Researcher: The target is the FAD assembly factor SdhE from unclassified Candidatus Kentron, possibly just one domain of it. The site is a largely helical surface that takes in the N-terminus and nearby loops.

Target sequence: MNEYAKLEWRCRRGMRELDLLLGRFLKSQYNSLTDVDRDLFTQFLEEPNEKIMACLLGNAIPDDRYTDLIERIRAHGVVAST

Starting antibody Fv: VH: QVQLQESGPGLVKPSETLSLTCTVSGFSYINPASHWVRQAPGKGLEWLGVIYSKGKTAYNTPFTSRLTISVDTSKNQFSLKLSSVTAADTAVYYCARITPQFETHWGQGTLVTVSS VL: EIVLTQSPDFQSVTPKEKVTITCRASQSVRRRLHWYQQKPDQSPKLLIKHASTLESGIPSRFSGSGSGTDFTLTINSLEAEDAATYYCQQDKGALDTFGQGTKLEIK

Predicted starting complex, target first:
């Protein structure tokens, strides 16, 4: 299985909102990610689901290293409300 | 707590099919990758293949014609079949599961001997 | 296929010394390199994931470093219980692979 497919597998956490957010981000942004971005995203995906949810869907303050990544995920994983 | 246990015949005749089942107990798995790894006596670890929760497989190159990995989600089991075995297939066989968060769980291993 | 080559194959070491084991990949695996410990008659045990992240419950004397093709596992103050075989493993490629193993024995 290639790298994109492995990352797609890692995005499936069994939590509907999280799965949609991570999956949409990966689908739309994978080709624009540098190797550094991909490694950082992989590292973020190793965090517990509760931490990821708190950072992406709640109000938790992320580790400094993830701040830009989290903003990109929020920006590109959210379904437009209009 | 997750536990994996390999089961199957410990002795298989040459040219026959080696068949093993890994039974998973516990609740923590969502969307796992299920692996088989073997280790010949006195040798290193050899990765055989993986099956993902949606049924995609990847097999190590030497085994692509002989290896089948399958999953039975209703029984929380996954299986290995290795056809046309020889003495070179004698090994301890391990099952392992990896989650998307890289949590890993290994079975205890089961020795399979290929002998007349 | 991505080949992982470990060095040394075998090392006899004294307790409390620093031990360094290397793993070299035939092509870049970026940070998709993991370290396992295996004691006789036991299953492999994950020590370090993604080059440098220590697995929960693993003593802090273990550390990992590297990216790309060159990786190092370090045991800063060897204990007798660390006598084992150590394997690197990559999951960057389509197929996973293990290094050939490094056996550590206590003098």
């Amino acid at each position: 299985m290639n790298e994109y497919a492995k990352l797609e597998w890692r995005c499936r956490r069994g939590m509907r909102e999280l799965d949609l957010l991570l999956g949409r981000f990966l689908k739309s942004q994978y080709n624009s990610l540098t190797d550094v971005d991909r490694d950082l995203f992989t590292q973020f995906l190793e965090e517990p689901n509760e931490k990821i949810m708190a950072c992406l869907l709640g109000n938790a303050i992320p580790d400094d290293r993830y701040t830009d990544l989290i903003e990109r995920i929020r920006a590109h994983g959210v379904v437009a409300s209009t | 707590q997750v536990q994996l246990q390999e089961s199957g015949p410990g002795l298989v005749k040459p040219s026959e099919t080696l068949s093993l089942t890994c039974t998973v107990s516990g609740f923590s798995y969502i969307n796992p990758a299920s692996h088989w790894v073997r280790q010949a006596p006195g040798k290193g670890l050899e990765w055989l293949g993986v099956i993902y929760s949606k049924g995609k497989t990847a097999y190590n190159t030497p085994f692509t014609s002989r290896l089948t990995i399958s999953v039975d989600t209703s029984k929380n089991q996954f299986s290995l079949k290795l056809s046309s075995v020889t003495a070179a297939d004698t090994a301890v066989y391990y099952c392992a599961r990896i989650t998307p968060q890289f949590e890993t769980h290994w079975g205890q291993g089961t020795l399979v001997t290929v002998s007349s | 296929e991505i080949v992982l080559t470990q060095s040394p194959d075998f090392q006899s070491v004294t307790p409390k010394e620093k031990v360094t084991i290397t793993c070299r990949a035939s092509q870049s695996v970026r940070r998709r390199l993991h370290w396992y410990q295996q004691k006789p008659d036991q299953s492999p045990k994950l020590l370090i994931k993604h080059a440098s992240t220590l697995e929960s419950g693993i003593p802090s004397r273990f550390s990992g470093s590297g990216s790309g093709t060159d990786f190092t596992l370090t045991i800063n103050s060897l204990e007798a219980e660390d006598a084992a075989t150590y394997y690197c493993q990559q999951d960057k490629g389509a197929l996973d692979t293990f290094g050939q193993g490094t056996k550590l024995e206590i003098k």

Modeller: All structures and binding changes here are computed predictions, with no laboratory measurement behind them. Numbering runs sequentially along each chain, not by an antibody scheme. Each variant is compared with its parent, the best design so far.

Researcher: What does heavy-chain N31V+P100G do to the strength of the complex?

Modeller: It greatly weakens it in the prediction, so the parent stays. Heavy-chain Asn31 in CDR-H1 hydrogen-bonds to target Trp9 and Arg12, while Pro100 in CDR-H3 rests against target Trp9 and Arg10. Valine lacks a polar side chain and glycine loosens loops, but the variant cannot be placed reliably, so either could be responsible.

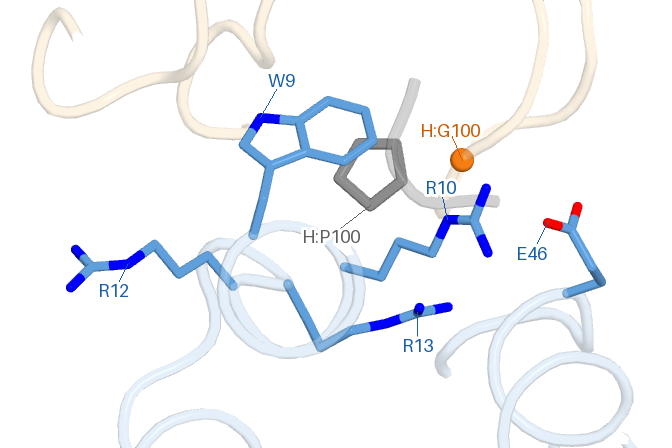
Heavy-chain P100G near target Trp9 and Arg10, with the old side chain gray, the new residue orange and target residues blue. Each close-up shows one of several predicted models, with close polar atoms joined by dashes; only those that persist from model to model count as bonds in the text.

Researcher: Does light-chain K92F+D96W weaken or strengthen binding?

Modeller: It sharply weakens predicted binding. Both CDR-L3 residues only graze target Lys6 in the parent, and the variant has no dependable binding geometry. Two bulky aromatics may fit poorly beside that lysine, though such faint contacts explain little.

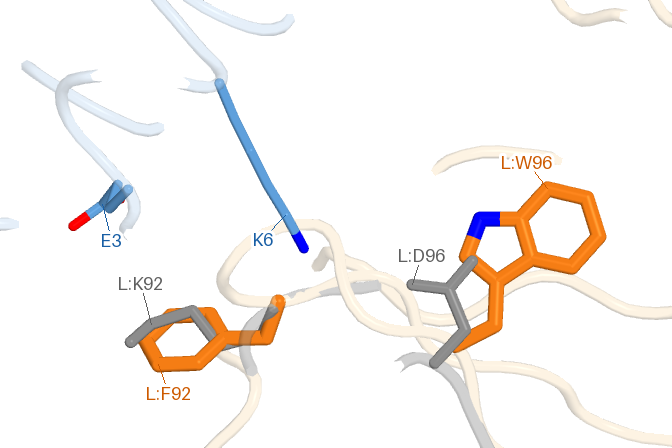
Light-chain K92F+D96W laid onto the parent's pose, near target Glu3 and Lys6.

Researcher: Should heavy-chain F102P + light-chain T53A go into the affinity-maturation round?

Modeller: No; it is predicted to undermine binding badly. Heavy-chain Phe102 in CDR-H3 lies against target Glu46, whereas light-chain Thr53 in CDR-L2 has no consistent contact. Proline removes the aromatic ring and may distort the loop, but the variant's placement is too uncertain to confirm that.

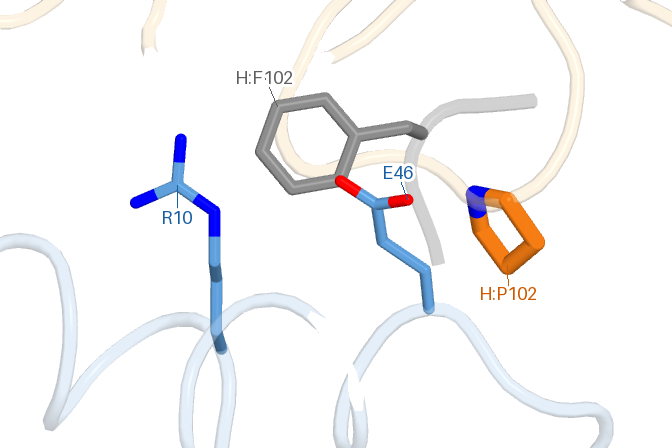
Heavy-chain F102P laid onto the parent's pose, near target Arg10 and Glu46.

Researcher: What does heavy-chain P32A+S53D do to the complex?

Modeller: It strengthens the modelled complex and becomes the parent. In CDR-H2, Ser53 has no lasting contact, but Asp53 forms a salt bridge with target Arg12. Position 32 in CDR-H1 only brushes target Trp9 either way. Light-chain Arg32 gains a bridge to target Glu46, while heavy-chain Asn31 loses some hydrogen bonding. Pairing with target Arg12 plausibly helps, although neither change is isolated.

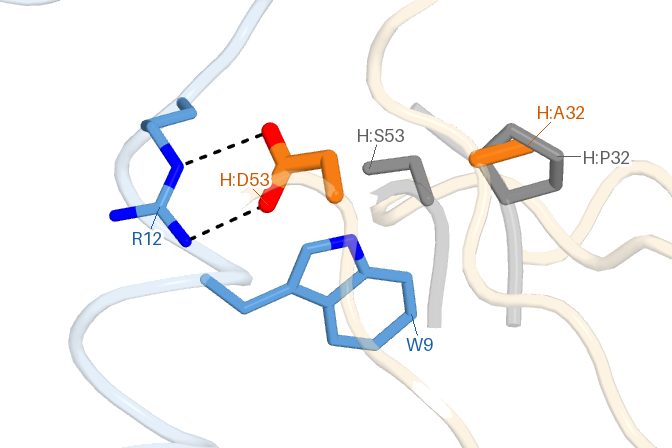
Heavy-chain P32A+S53D beside target Trp9 and Arg12.

Researcher: Does heavy-chain A33D + light-chain R32E weaken or strengthen binding?

Modeller: It weakens predicted binding severely, leaving no trustworthy pose. Heavy-chain Ala33 in CDR-H1 sits against target Trp9, where aspartate could bury a charge. Light-chain Arg32 in CDR-L1 bridges to target Glu46, which glutamate would probably repel, even though target Arg10 is also close.

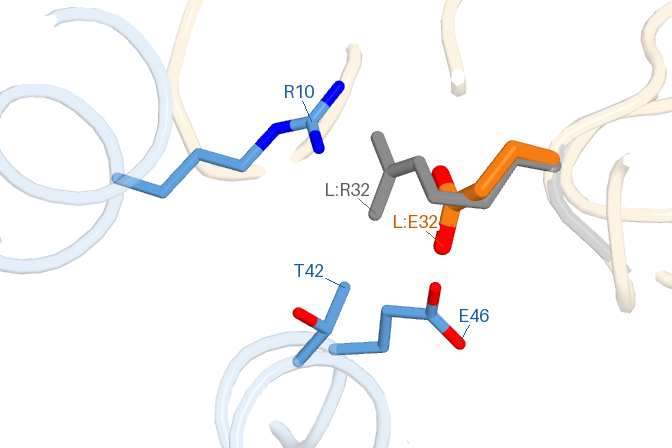
Light-chain R32E laid onto the parent's pose, near target Arg10, Thr42 and Glu46.

Researcher: Should heavy-chain Y52R go forward?

Modeller: No; it is expected to undermine binding. This CDR-H2 residue keeps its contact with target Trp9 and adds Met1. Despite other gains, light-chain Arg32 and Asp96 lose their salt bridges to target Glu46 and Lys6, respectively. A charged side chain may be ill suited to methionine and tryptophan neighbours.

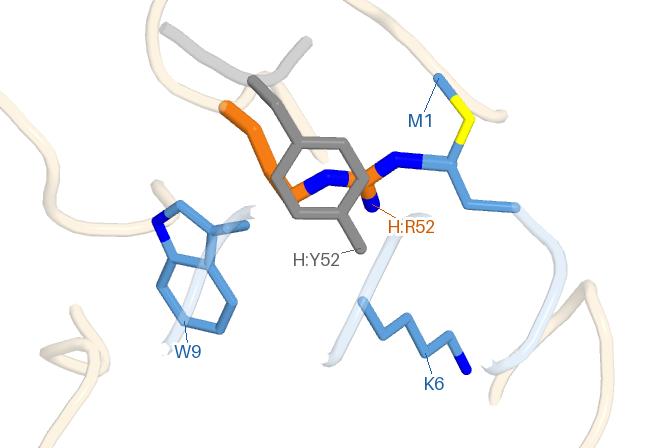
Heavy-chain Y52R among target Met1, Lys6 and Trp9.

Researcher: What does heavy-chain Y52L do to the strength of the complex?

Modeller: It strengthens it in the prediction and is carried forward. Tyrosine contacts target Trp9, while leucine nestles against both Trp9 and Met1. Heavy-chain Ala58 now meets that methionine too. Since arginine reaches the same pair without benefit, leucine's compact, nonpolar shape probably makes the difference.

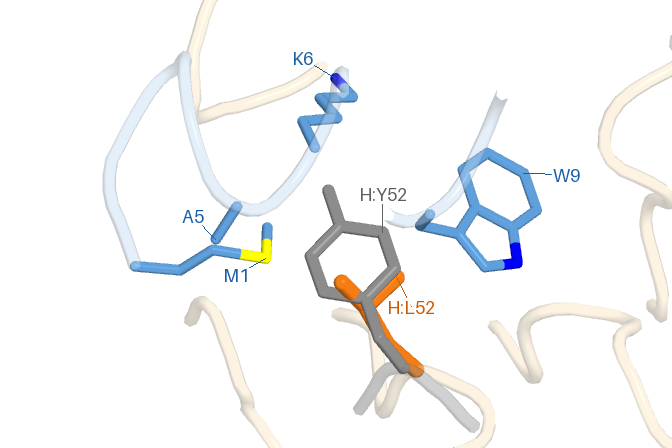
Heavy-chain Y52L among target Met1, Ala5, Lys6 and Trp9.

Researcher: Does heavy-chain L52F+D53S + light-chain G93N weaken or strengthen binding?

Modeller: It greatly weakens computed binding. Heavy-chain Phe52 still touches target Met1 and Trp9, and light-chain Asn93 in CDR-L3 keeps the backbone hydrogen bond to target Lys6. However, heavy-chain Ser53 gives up the bridge to target Arg12, and heavy-chain Gln101 loses its hydrogen bond to target Asn49. Those losses are plausible causes, but the three changes cannot be separated.

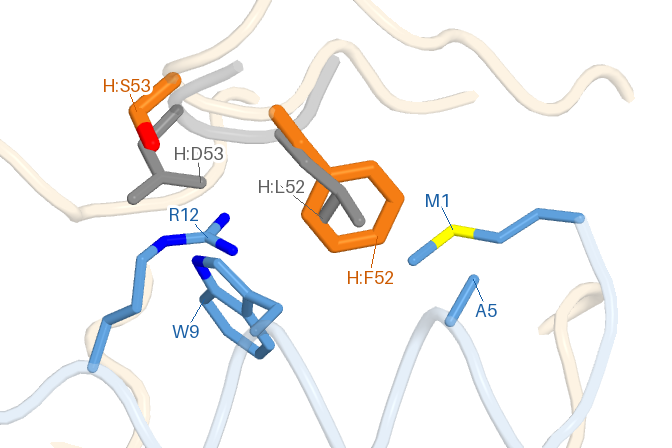
Heavy-chain L52F+D53S beside target Met1, Trp9 and Arg12.

Researcher: Should heavy-chain L52P + light-chain R30N enter affinity maturation?

Modeller: No; modelled binding falls. Heavy-chain Pro52 retains target Met1 but loses Trp9. In CDR-L1, light-chain Asn30 offers target Asp39 a hydrogen bond in place of arginine's salt bridge. Reduced tryptophan packing and lost charge pairing could both contribute.

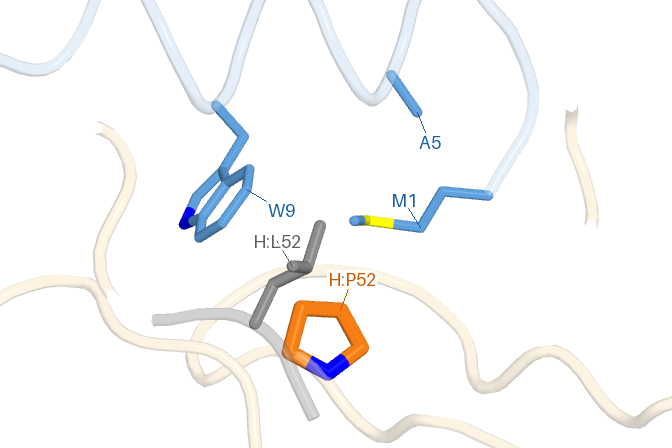
Heavy-chain L52P near target Met1, Ala5 and Trp9.

Researcher: What does heavy-chain P100D do to the complex?

Modeller: It weakens the predicted complex. Aspartate gains a salt bridge to target Arg13 but gives up proline's packing against Trp9 and Arg10. Neighbouring heavy-chain Gln101 also lets go of target Arg13 and Asn49. The new charge pair apparently fails to repay what it displaces.

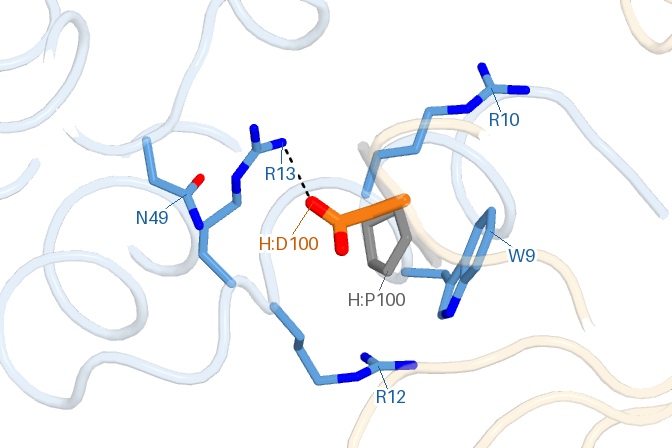
Heavy-chain P100D among target Trp9, Arg10, Arg13 and Asn49.

Researcher: Does heavy-chain N31R+D53I + light-chain G93S weaken or strengthen binding?

Modeller: It weakens modelled binding by a wide margin. Heavy-chain Arg31 puts a positive charge beside target Arg12, whose backbone the asparagine hydrogen-bonds to, while heavy-chain Ile53 removes that arginine's acidic partner. Light-chain Ser93 preserves the backbone bond to target Lys6. Uncompensated repulsion is a reasonable suspect.

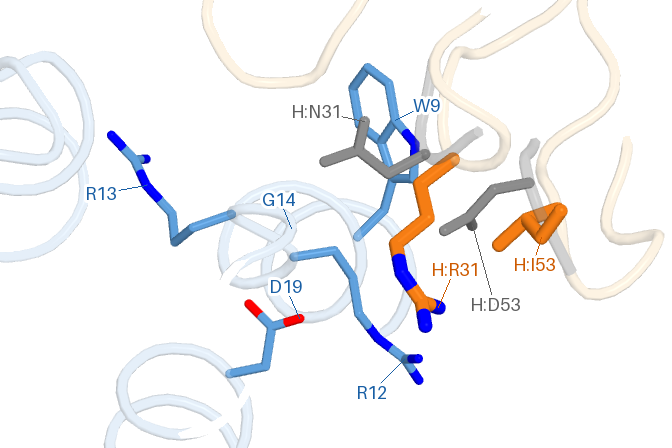
Heavy-chain N31R+D53I near target Trp9, Arg12 and Arg13.

Researcher: Should heavy-chain A58D + light-chain K92L+A94D go into the maturation round?

Modeller: Yes; it is predicted to boost binding and becomes the parent. Heavy-chain Asp58 in CDR-H2 keeps alanine's contact with target Met1 and adds a hydrogen bond to its backbone. In CDR-L3, light-chain Asp94 turns a glancing contact into a backbone-to-backbone bond with that methionine. Light-chain Leu92 loses lysine's bridge to target Glu3, but light-chain Arg30 picks one up. Securing the target's N-terminus may outweigh the losses, which include light-chain Arg32's bridge to target Glu46, though no single change can take the credit.

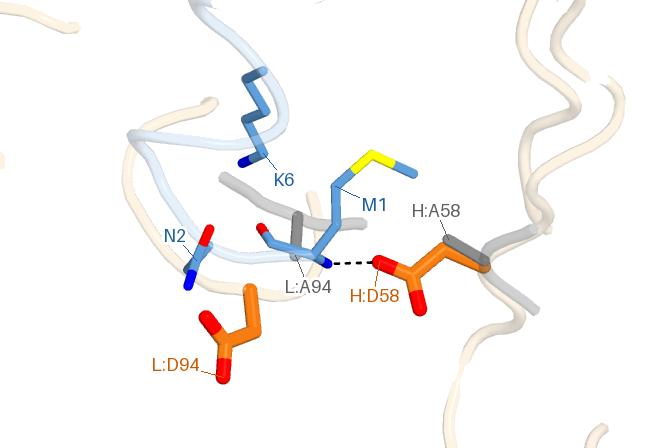
Heavy-chain A58D and light-chain A94D around target Met1, Asn2 and Lys6.

Researcher: What does heavy-chain K54Y+K56I do to the strength of the complex?

Modeller: It weakens it, by prediction. In CDR-H2, Tyr54 removes a positive charge near target Arg12 and lies against both that residue and Trp9. Yet heavy-chain Asp53 loses its bridge to the arginine, and Ile56 lacks lysine's contact with target Met1. Relieving an apparent repulsion may not pay when neighbouring contacts go with it.

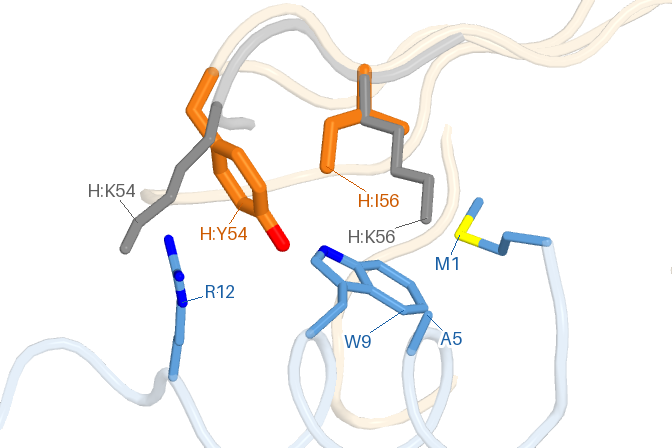
Heavy-chain K54Y+K56I near target Met1, Trp9 and Arg12.

Researcher: On this parent, does heavy-chain P100D weaken or strengthen binding?

Modeller: It weakens predicted binding, this time greatly. Aspartate again trades packing against target Trp9 and Arg10 for a bridge to Arg13, now with a backbone hydrogen bond to Arg10. Heavy-chain Asn31 loses its backbone bond to target Trp9, and heavy-chain Asp53 its bridge to target Arg12. Disruption spreading to the other heavy-chain loops may explain the larger cost.

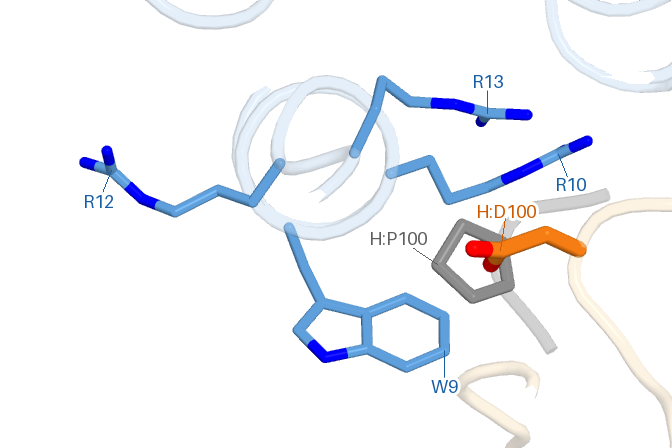
Heavy-chain P100D beside target Trp9, Arg10, Arg12 and Arg13.

Researcher: Should heavy-chain A32P+D53S + light-chain G93N go forward?

Modeller: No; computed binding drops steeply. Heavy-chain position 32 still just skims target Trp9, but Ser53 loses the bridge to target Arg12. Light-chain Asn93 bonds to the backbone of target Glu3, replacing glycine's bond to target Lys6. Heavy-chain Asn31 regains hydrogen bonds to the tryptophan, apparently too little to compensate.

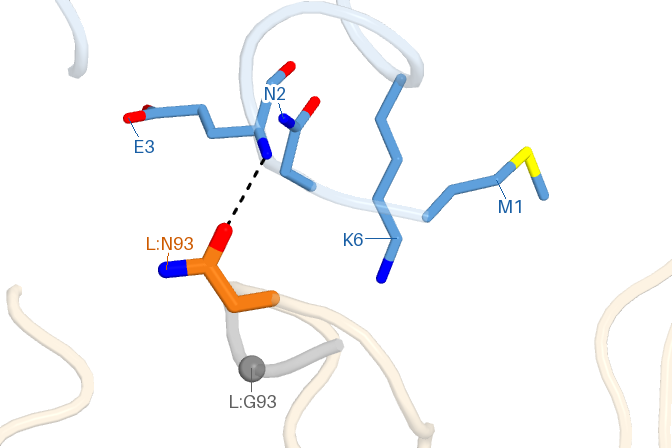
Light-chain G93N near target Glu3 and Lys6.

Researcher: What does heavy-chain N31Y+K54Q+P100D do to the complex?

Modeller: It makes the modelled complex much weaker. Tyr31 leans on target Arg13 and Gly14, abandoning asparagine's hydrogen bonds to Trp9 and Arg12. Gln54 stays against target Arg12 without lysine's charge. Asp100 again swaps proline's packing for a bridge to target Arg13, and heavy-chain Gln101 loses its contacts. A looser hold around the tryptophan could account for the result.

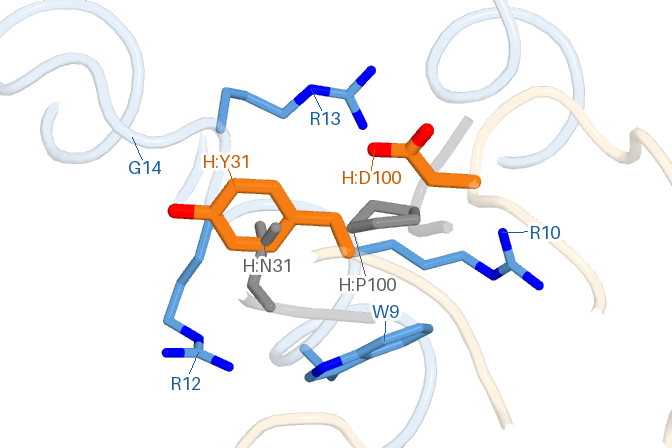
Heavy-chain N31Y+P100D near target Trp9, Arg10, Arg13 and Gly14.

Researcher: Which design comes out best overall?

Modeller: The one with heavy-chain P32A+Y52L+S53D+A58D and light-chain K92L+A94D. Its predicted binding is far better than the starting design's, and its interface is modelled with confidence.

Final sequence: VH: QVQLQESGPGLVKPSETLSLTCTVSGFSYINAASHWVRQAPGKGLEWLGVILDKGKTDYNTPFTSRLTISVDTSKNQFSLKLSSVTAADTAVYYCARITPQFETHWGQGTLVTVSS VL: EIVLTQSPDFQSVTPKEKVTITCRASQSVRRRLHWYQQKPDQSPKLLIKHASTLESGIPSRFSGSGSGTDFTLTINSLEAEDAATYYCQQDLGDLDTFGQGTKLEIK

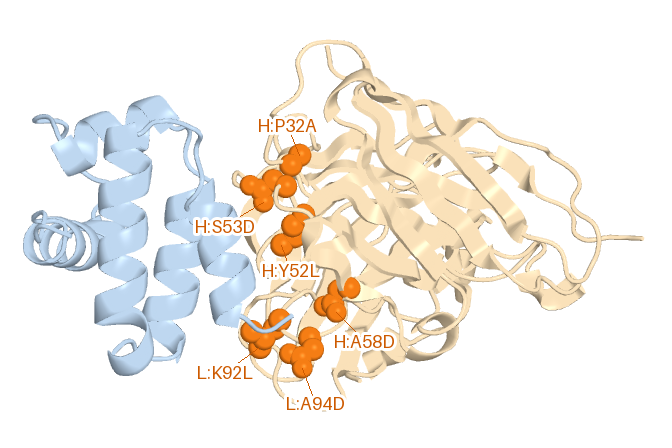
The whole final complex, with the target pale blue, the binder pale orange and side chains that differ from the start as orange spheres.

Researcher: What does this target want from a binder?

Modeller: The predictions favor compact, nonpolar side chains around target Trp9: heavy-chain Ala33, Pro100 and Leu52, which also reaches target Met1. The leucine and proline have the cleanest support, from single changes.

They also favor heavy-chain Asp53 pairing with target Arg12, and hydrogen bonds from heavy-chain Asn31 to target Trp9 and Arg12 and from heavy-chain Gln101 to target Asn49. Heavy-chain Asp58 and light-chain Asp94 hold the backbone of target Met1, while light-chain Asp91 pairs with target Arg10 and light-chain Gly93 bonds to target Lys6. Every variant replacing heavy-chain Asp53 also replaces that glycine, so their contributions remain entangled.

The target's acidic patch is met by basic and polar light-chain residues: Arg30 and Arg32 face target Glu3 and Asp39, while Lys49 and His50 engage target Glu46, which heavy-chain Phe102 also covers.

The predictions argue against arginine at heavy-chain 52 and aspartate at heavy-chain 100. Less directly, they discourage bulky replacements for heavy-chain Asn31, paired aromatics at light-chain 92 and 96, and removing the CDR-L1 arginines. An added salt bridge looks worthwhile only when the packing around target Trp9 survives.